The target was trans-3-hydroxy-L-proline dehydratase (LhpH) from Colwellia psychrerythraea. Its site, mostly loops and strands, was engaged by a 124-residue nanobody.

Target sequence: MTKNIAQAAVKFEQWQPKIEQESYLTINSLECHTGGEPLRIITSGFPVLKGNTILAKANDCKQNYDQLRRALMFEPRGHADMYGAIITDAERDDSHFGAVFIHNEGYSSMCGHAVIALTKTAVESGVVARTGDVTQVVIDVPCGQIYAMAYSHNNVVKHVSFQCVPSFVYAKDQQVEVDGIGMVQFDIAYGGAFYAYVQASSLGLSLVPEQQEKLIAYGRKIKQAIIPQFEINHPTTAELSFLYGVIFIDDSPNQDVHSRNVCIFADGELDRSPTGSGVSGRIALHHAKQQIVLNETITIESILASSFSVRAIETVCFAGFDAVIPEVTGDAYVCGKGQWFINAEDPLKYGFLLR

Starting nanobody: QVQLVESGGGLVQAGGSLRLSCAASDYDFDNVAMAWFRRAPGKEREFVAAISRAGKNTYYADSVKGRFTISRDHAKNTVSLQMNSLRPEDTAVYYCAIKYGWGYDSTPDQYDYWGQGTRVTVSA

Here is the predicted structure of the unmutated complex.
Amino acid sequence: MTKNIAQAAVKFEQWQPKIEQESYLTINSLECHTGGEPLRIITSGFPVLKGNTILAKANDCKQNYDQLRRALMFEPRGHADMYGAIITDAERDDSHFGAVFIHNEGYSSMCGHAVIALTKTAVESGVVARTGDVTQVVIDVPCGQIYAMAYSHNNVVKHVSFQCVPSFVYAKDQQVEVDGIGMVQFDIAYGGAFYAYVQASSLGLSLVPEQQEKLIAYGRKIKQAIIPQFEINHPTTAELSFLYGVIFIDDSPNQDVHSRNVCIFADGELDRSPTGSGVSGRIALHHAKQQIVLNETITIESILASSFSVRAIETVCFAGFDAVIPEVTGDAYVCGKGQWFINAEDPLKYGFLLR
Amino acid sequence: QVQLVESGGGLVQAGGSLRLSCAASDYDFDNVAMAWFRRAPGKEREFVAAISRAGKNTYYADSVKGRFTISRDHAKNTVSLQMNSLRPEDTAVYYCAIKYGWGYDSTPDQYDYWGQGTRVTVSA
């Protein structure tokens, strides 16, 4: 039983929408973060999405229920940079469940921080029965089937690993003149998106929260300087042929980790996690530079000092590139349960962003 | 999977009554409206009645208004159709259906999930 903090609080806690008035939709969620990146896991009250595939279910949501995505991702129920997953039935008989990924900008085909949170919570809630200290969780997502491993100690999932896409070096030892910064050295690698990797110390940058504005400003300038001078071509998928962001790399003040990553992506957004696709590209770079061997694990911090571990588990040839298959490992935390009300009479029922 | 199962159909003489029931499973139905449709031999599926999420608002086709009553039991996730003063023209397969959201709709294409149907035959 929850102990109330005051006599009046009992009645506040008992408030429920008046179902007889017909004005409320009620949606329930489990609130998580992975390394500081949020995940709102929608568990009930959302429409059952149509389609035989997760991609079709995502398209049904986009076509018929996008206002509900906005209601849950935007203020006041969500916030800028909010992220969510709608739990669905599995697409395949050998998967445990499916997920549709939602966020402020729309829908994603895959999201590493979400896989980590979903895997932890699936095991801890009993969606997937434990098979010992290591439990496999198989999730259908819009881009396909994801195999994740939950590592438990005393019935608590301590970390989660999953395999990423073939990751490879696109260009090494490049340089570009950037107005207001000077000559910038960088490598380009792909780990699910193309990034330019830049040593932060070479530019007098520190990878700390206090420098977030400078990091964003530099990331934008560097990206804009690279784009006109370097053609980015994805070998199999034209829609992925673009430079997504800039990742600043530096040593970490924590001697127990390899280094720190800060990713500035899209239109100047700063990833609070070490960035799953970013560390995947990094491990490809380190392997190509003979700085690591297969199955050698390194730990990379975010700007918040949260961390992912990454290793290259095998080499493959991907469309003419010497690629590796990364395995990314991270931790998620459950930070809340939500019950959200969308009132038909509320003129702001579908949310807003002031950014 | 969402499953809707109708029951209560059968043979009845004109002027008689039947009560149809639809049980819904494996879905939280707090946010759905529920409806009955029917399909007579050789005809298209037509709207019969709908009930809002909380059960406060009911809607009827003109052809059944005053004779049929839709109701729902929110706790049991069931919807019922009480059919009185039945006519031979009411002979059809009756289907229950659900629609997410605040409103209802009289067109079948707007409903998300359907039952398999229960047959009602009204003899002259």

Numbering is sequential along each chain and follows no antibody scheme. All structures and binding effects were computed, and none was measured. Each step edited the best design so far, called the reference, and was compared with it.

Step 1 changed alanine 54 to asparagine in CDR2. The alanine lay against target Ile19, and its backbone hydrogen-bonded to target Glu22. Under this edit, predicted binding was essentially unaffected, and the reference stood. Asn54 touched and hydrogen-bonded to both residues, but binder Lys56 traded its bond to target Glu22 for a salt bridge with target Glu20, so gains and losses may have balanced.

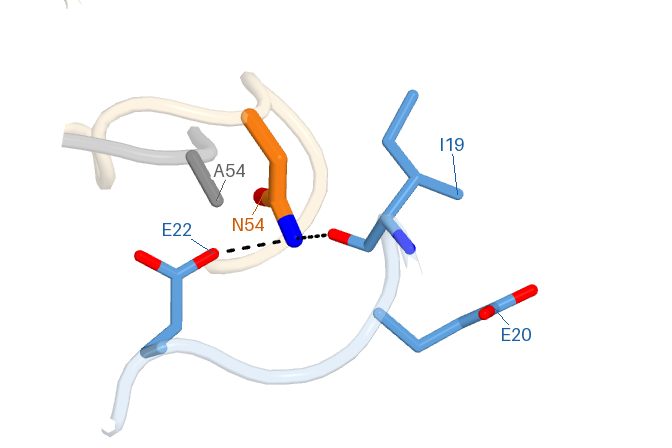
Alanine 54 (gray) to asparagine (orange), with target Ile19, Glu20 and Glu22 in blue. Dashes in these pictures mark polar contacts in a single prediction; the text goes by what most predictions agree on, which may be fewer bonds.

Step 2 changed glycine 55 to histidine in CDR2, where the glycine only grazed target Glu22. This can be thought of as a neutral edit for predicted binding, and it was not kept. His55 hydrogen-bonded along the target backbone from Lys18 to Ser23, yet binder Ser52, Arg53 and Ala54 lost hydrogen bonds, perhaps cancelling the benefit.

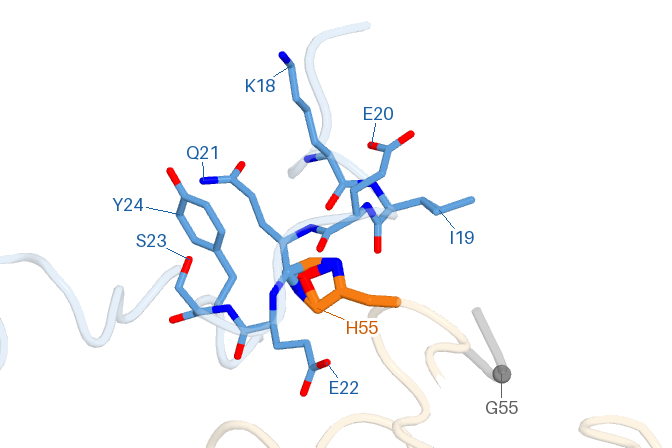
Glycine 55 to histidine beside target Lys18 through Tyr24, with the old binder overlaid on the new pose.

Step 3 changed arginine 53 to asparagine in CDR2. The arginine rested on target Glu22 and hydrogen-bonded to the target backbone there and at Tyr24. As modeled, the edit appeared to leave binding about the same, and the reference stood. Asn53 made only glancing contact, suggesting that the arginine's bonds were dispensable.

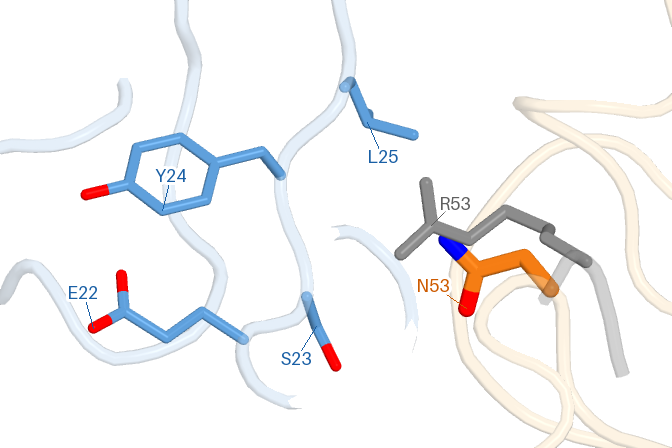
Arginine 53 to asparagine, with target Glu22 through Leu25.

Step 4 changed alanine 54 to threonine, again replacing the residue that met target Ile19 and Glu22. The modeled interface afterward was plausibly slightly more stable, and this became the reference. Thr54 lay against target Glu22 and hydrogen-bonded to it, while binder Asn57 gained a bond to that glutamate and Lys56 lost one. A compact hydroxyl donor may suit the carboxylate.

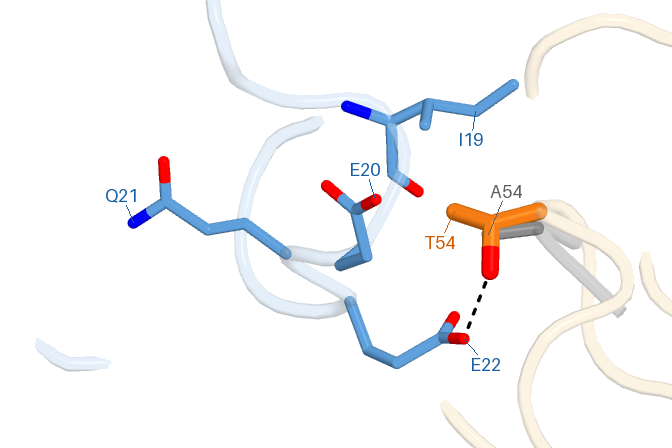
Alanine 54 to threonine, with target Ile19 through Glu22.

Step 5 changed valine 32 to leucine in CDR1, where the valine had no lasting target contact. Under this edit, predicted binding was worse, and valine was retained. Leu32 also failed to engage the target, and the contacts did not explain the decline.

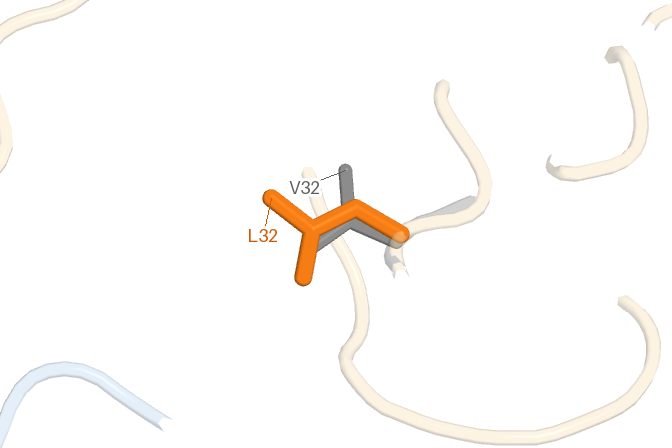
Valine 32 to leucine, with no target residue near enough to draw.

Step 6 changed arginine 53 to isoleucine. In this reference, the arginine hydrogen-bonded to the backbone of target Gln21 and Tyr24. The edit amounted to a downgrade in predicted binding and was dropped. Ile53 bonded only through its backbone, to target Glu22, and bonds from binder Asn57 to target Glu22 and binder Asp112 to target Tyr65 disappeared. Since asparagine had been tolerated, isoleucine's branching near the backbone may have mattered more than the loss of arginine.

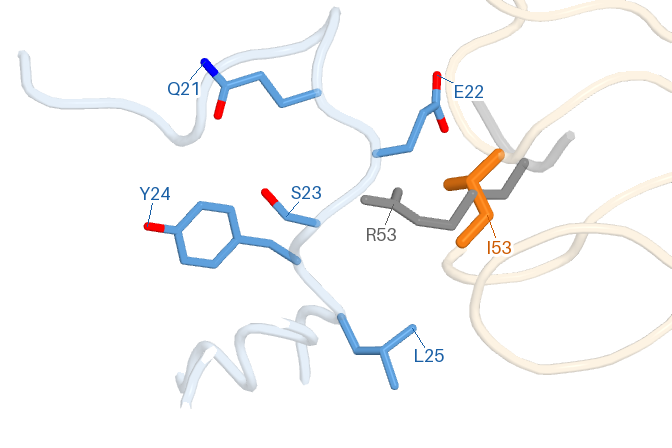
Arginine 53 to isoleucine, with target Gln21 through Leu25.

Step 7 changed valine 32 to tyrosine, at a position still without steady target contact. In the model, the edit appeared to enhance binding greatly, and it entered the reference. Tyr32 hydrogen-bonded to the backbone of target Val48, and binder Tyr100 gained contact with target Leu25 and Tyr65. The long aromatic side chain probably carried its hydroxyl to a backbone group that valine and leucine could not bond with.

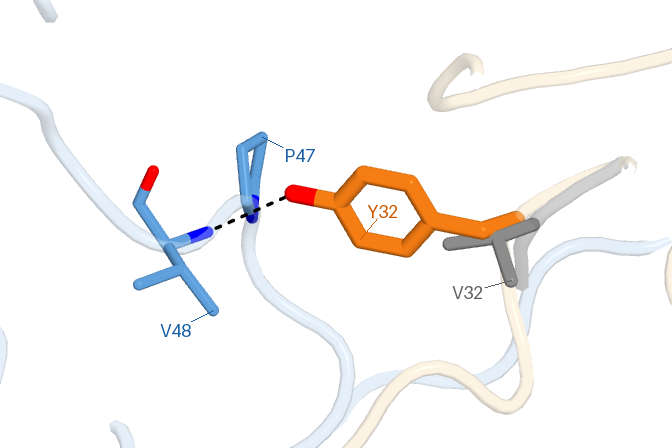
Valine 32 to tyrosine, with target Pro47 and Val48.

Step 8 combined tyrosine 32 to isoleucine with asparagine 57 to methionine in CDR2. The old residues hydrogen-bonded to the target's Val48 backbone and Glu22, respectively. The predicted interface after these edits was plausibly far less stable, and neither was kept. Ile32 made no steady contact, Met57 touched target Glu22 without bonding, and binder Tyr27 lost its hold on target Val48 and Asp89. Removing polar groups was a likely cost, although neither edit was isolated.

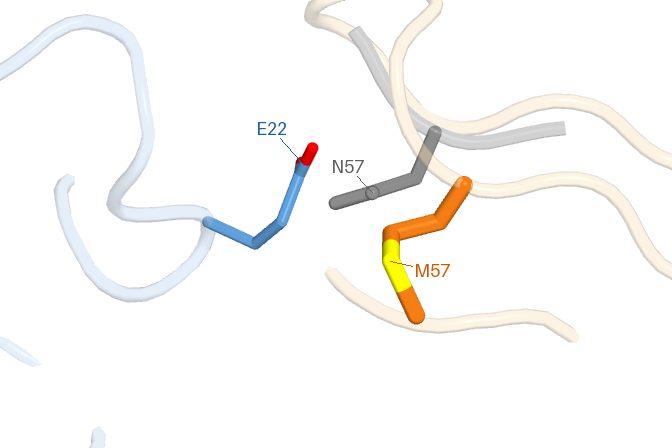
Asparagine 57 to methionine, with target Glu22.

Step 9 paired tyrosine 32 to methionine with serine 52 to arginine in CDR2. The tyrosine bonded to the target's Val48 backbone, and the serine to target Glu22. Under these edits, predicted binding was far worse, and the reference stood. Arg52 formed a salt bridge with target Glu22, but Met32 was disengaged, and binder Asp28, Arg53 and Thr54 lost hydrogen bonds. The missing tyrosine, crowding by arginine, or both could have been responsible.

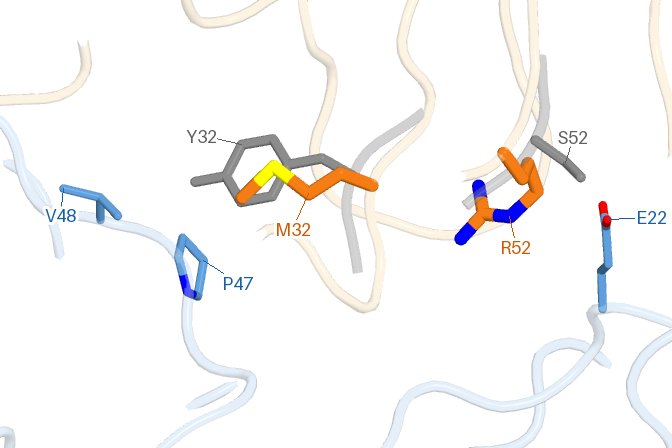
Serine 52 to arginine and tyrosine 32 to methionine, with target Glu22, Pro47 and Val48.

Step 10 changed threonine 54 to histidine and asparagine 57 to arginine. Both old residues touched and hydrogen-bonded to target Glu22. The pair can be read as a slight downgrade in predicted binding and was set aside. His54 lay against target Ile19 and Glu22, bonding to the latter only through its own backbone, while Arg57 scarcely reached the target. The larger side chains perhaps fitted less well around the glutamate.

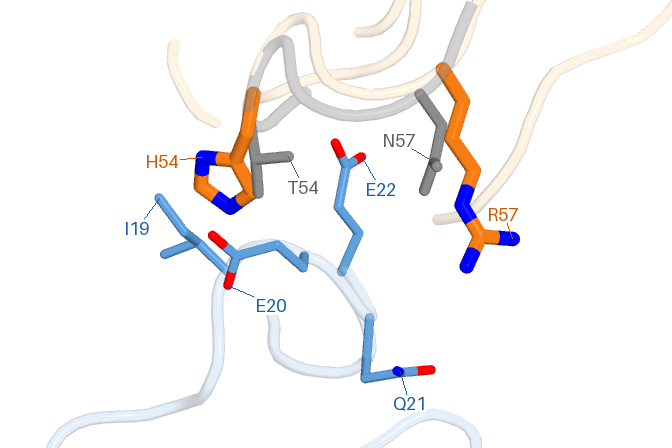
Threonine 54 to histidine and asparagine 57 to arginine, with target Ile19 through Glu22.

Step 11 changed aspartate 26 to arginine in CDR1 and asparagine 57 to lysine. The aspartate had no steady target partner, whereas the asparagine bonded to target Glu22. As modeled, the pair appeared to enhance binding, and both edits were carried forward. Arg26 remained unengaged, Lys57 simply rested against target Glu22, and contacts with target Tyr65 were lost, so the contacts did not account for the gain. Added positive charge may have complemented the site's acidic residues, but neither edit could be credited alone.

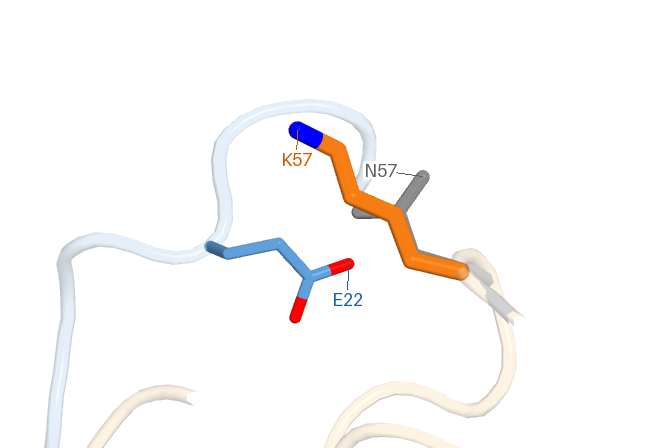
Asparagine 57 to lysine, with target Glu22.

Step 12 changed tyrosine 113 to leucine in CDR3. The tyrosine hydrogen-bonded to the backbone of target Val48 and lay against target Lys50. The computed interface afterward was plausibly much less stable, and tyrosine was retained. Leu113 kept neither contact, and binder Asp112 lost its backbone bond to target Lys50. Both ring and hydroxyl probably helped secure this target loop.

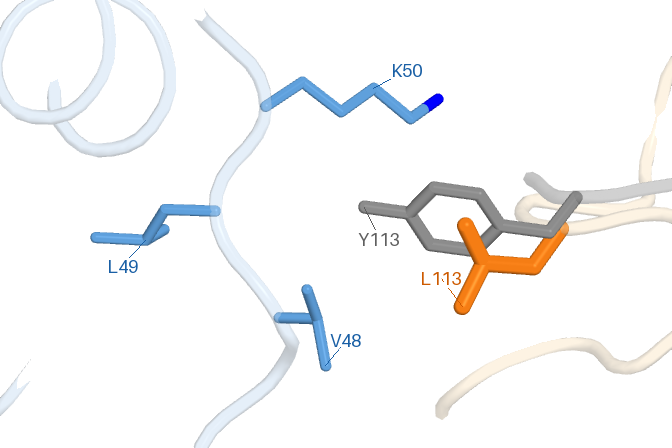
Tyrosine 113 to leucine, with target Val48, Leu49 and Lys50.

Step 13 combined tyrosine 32 to phenylalanine with tryptophan 102 to histidine in CDR3. The tyrosine bonded to the target's Val48 backbone. The tryptophan bonded to the target's Ser23 backbone and nestled among target Ser23, Leu25, Ile342, Ala344, Lys349 and Tyr350. Under these edits, predicted binding was far worse, and both were dropped. Phe32, lacking the hydroxyl, only brushed target Pro47 and Val48. His102 kept the hydrogen bond and gained target Tyr24, but lost target Ile342, Lys349 and Tyr350. Either edit could have contributed to the decline.

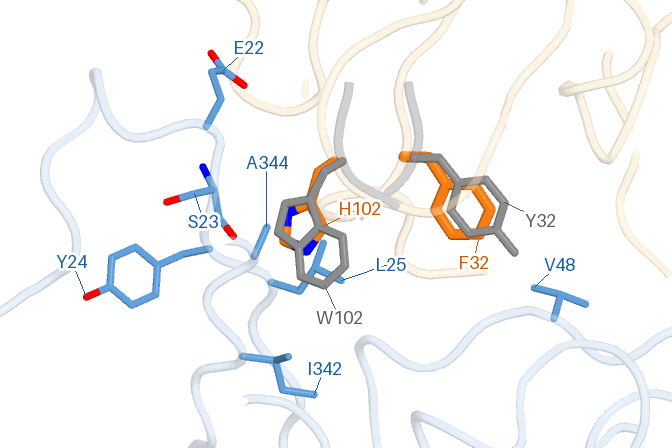
Tryptophan 102 to histidine and tyrosine 32 to phenylalanine, with target Ser23, Leu25, Val48, Ile342 and Ala344.

Step 14 changed arginine 53 to leucine. Here the arginine touched target Tyr24 and bonded to its backbone. The edit was roughly neutral for predicted binding, and the reference stood. Leu53 merely skimmed target Glu22, Tyr24 and Leu25. Like asparagine, it does not branch next to the backbone, which may explain why both were tolerated where isoleucine was not.

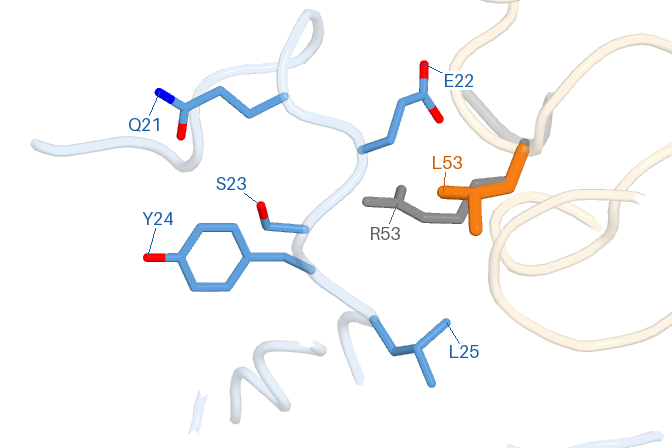
Arginine 53 to leucine, with target Gln21 through Leu25.

The best design overall was the reference from step 11, carrying Arg26, Tyr32, Thr54 and Lys57. Its predicted binding was far better than that of the start, and its interface was modeled with confidence.

Final nanobody: QVQLVESGGGLVQAGGSLRLSCAASRYDFDNYAMAWFRRAPGKEREFVAAISRTGKKTYYADSVKGRFTISRDHAKNTVSLQMNSLRPEDTAVYYCAIKYGWGYDSTPDQYDYWGQGTRVTVSA

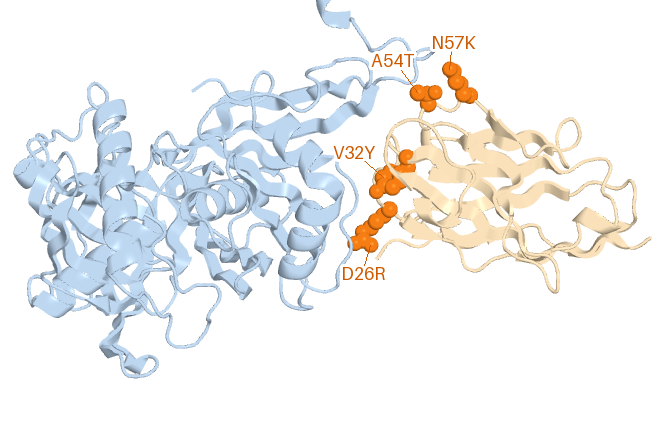
The final complex, with the target pale blue, the binder pale orange and side chains that differ from the start as orange spheres.

Taken together, the predictions favored tyrosines at binder positions 32 and 113, each hydrogen-bonding to the backbone of target Val48. Every variant that removed either fared far worse, although Tyr32 was only removed alongside other edits. Large aromatics supplied broad packing, with binder Tyr100 against target Leu25, Phe46, Pro47 and Leu68, and binder Trp102 spanning target Leu25 and Ile342, though neither was tested alone. Around target Glu22, the favored design used small hydroxyl donors at binder positions 52 and 54, and positive residues at 26 and 57 helped as a pair. The predictions argued against aliphatic side chains at binder positions 32 and 113 and isoleucine at 53, and showed no benefit from new CDR2 hydrogen bonds that displaced several existing ones.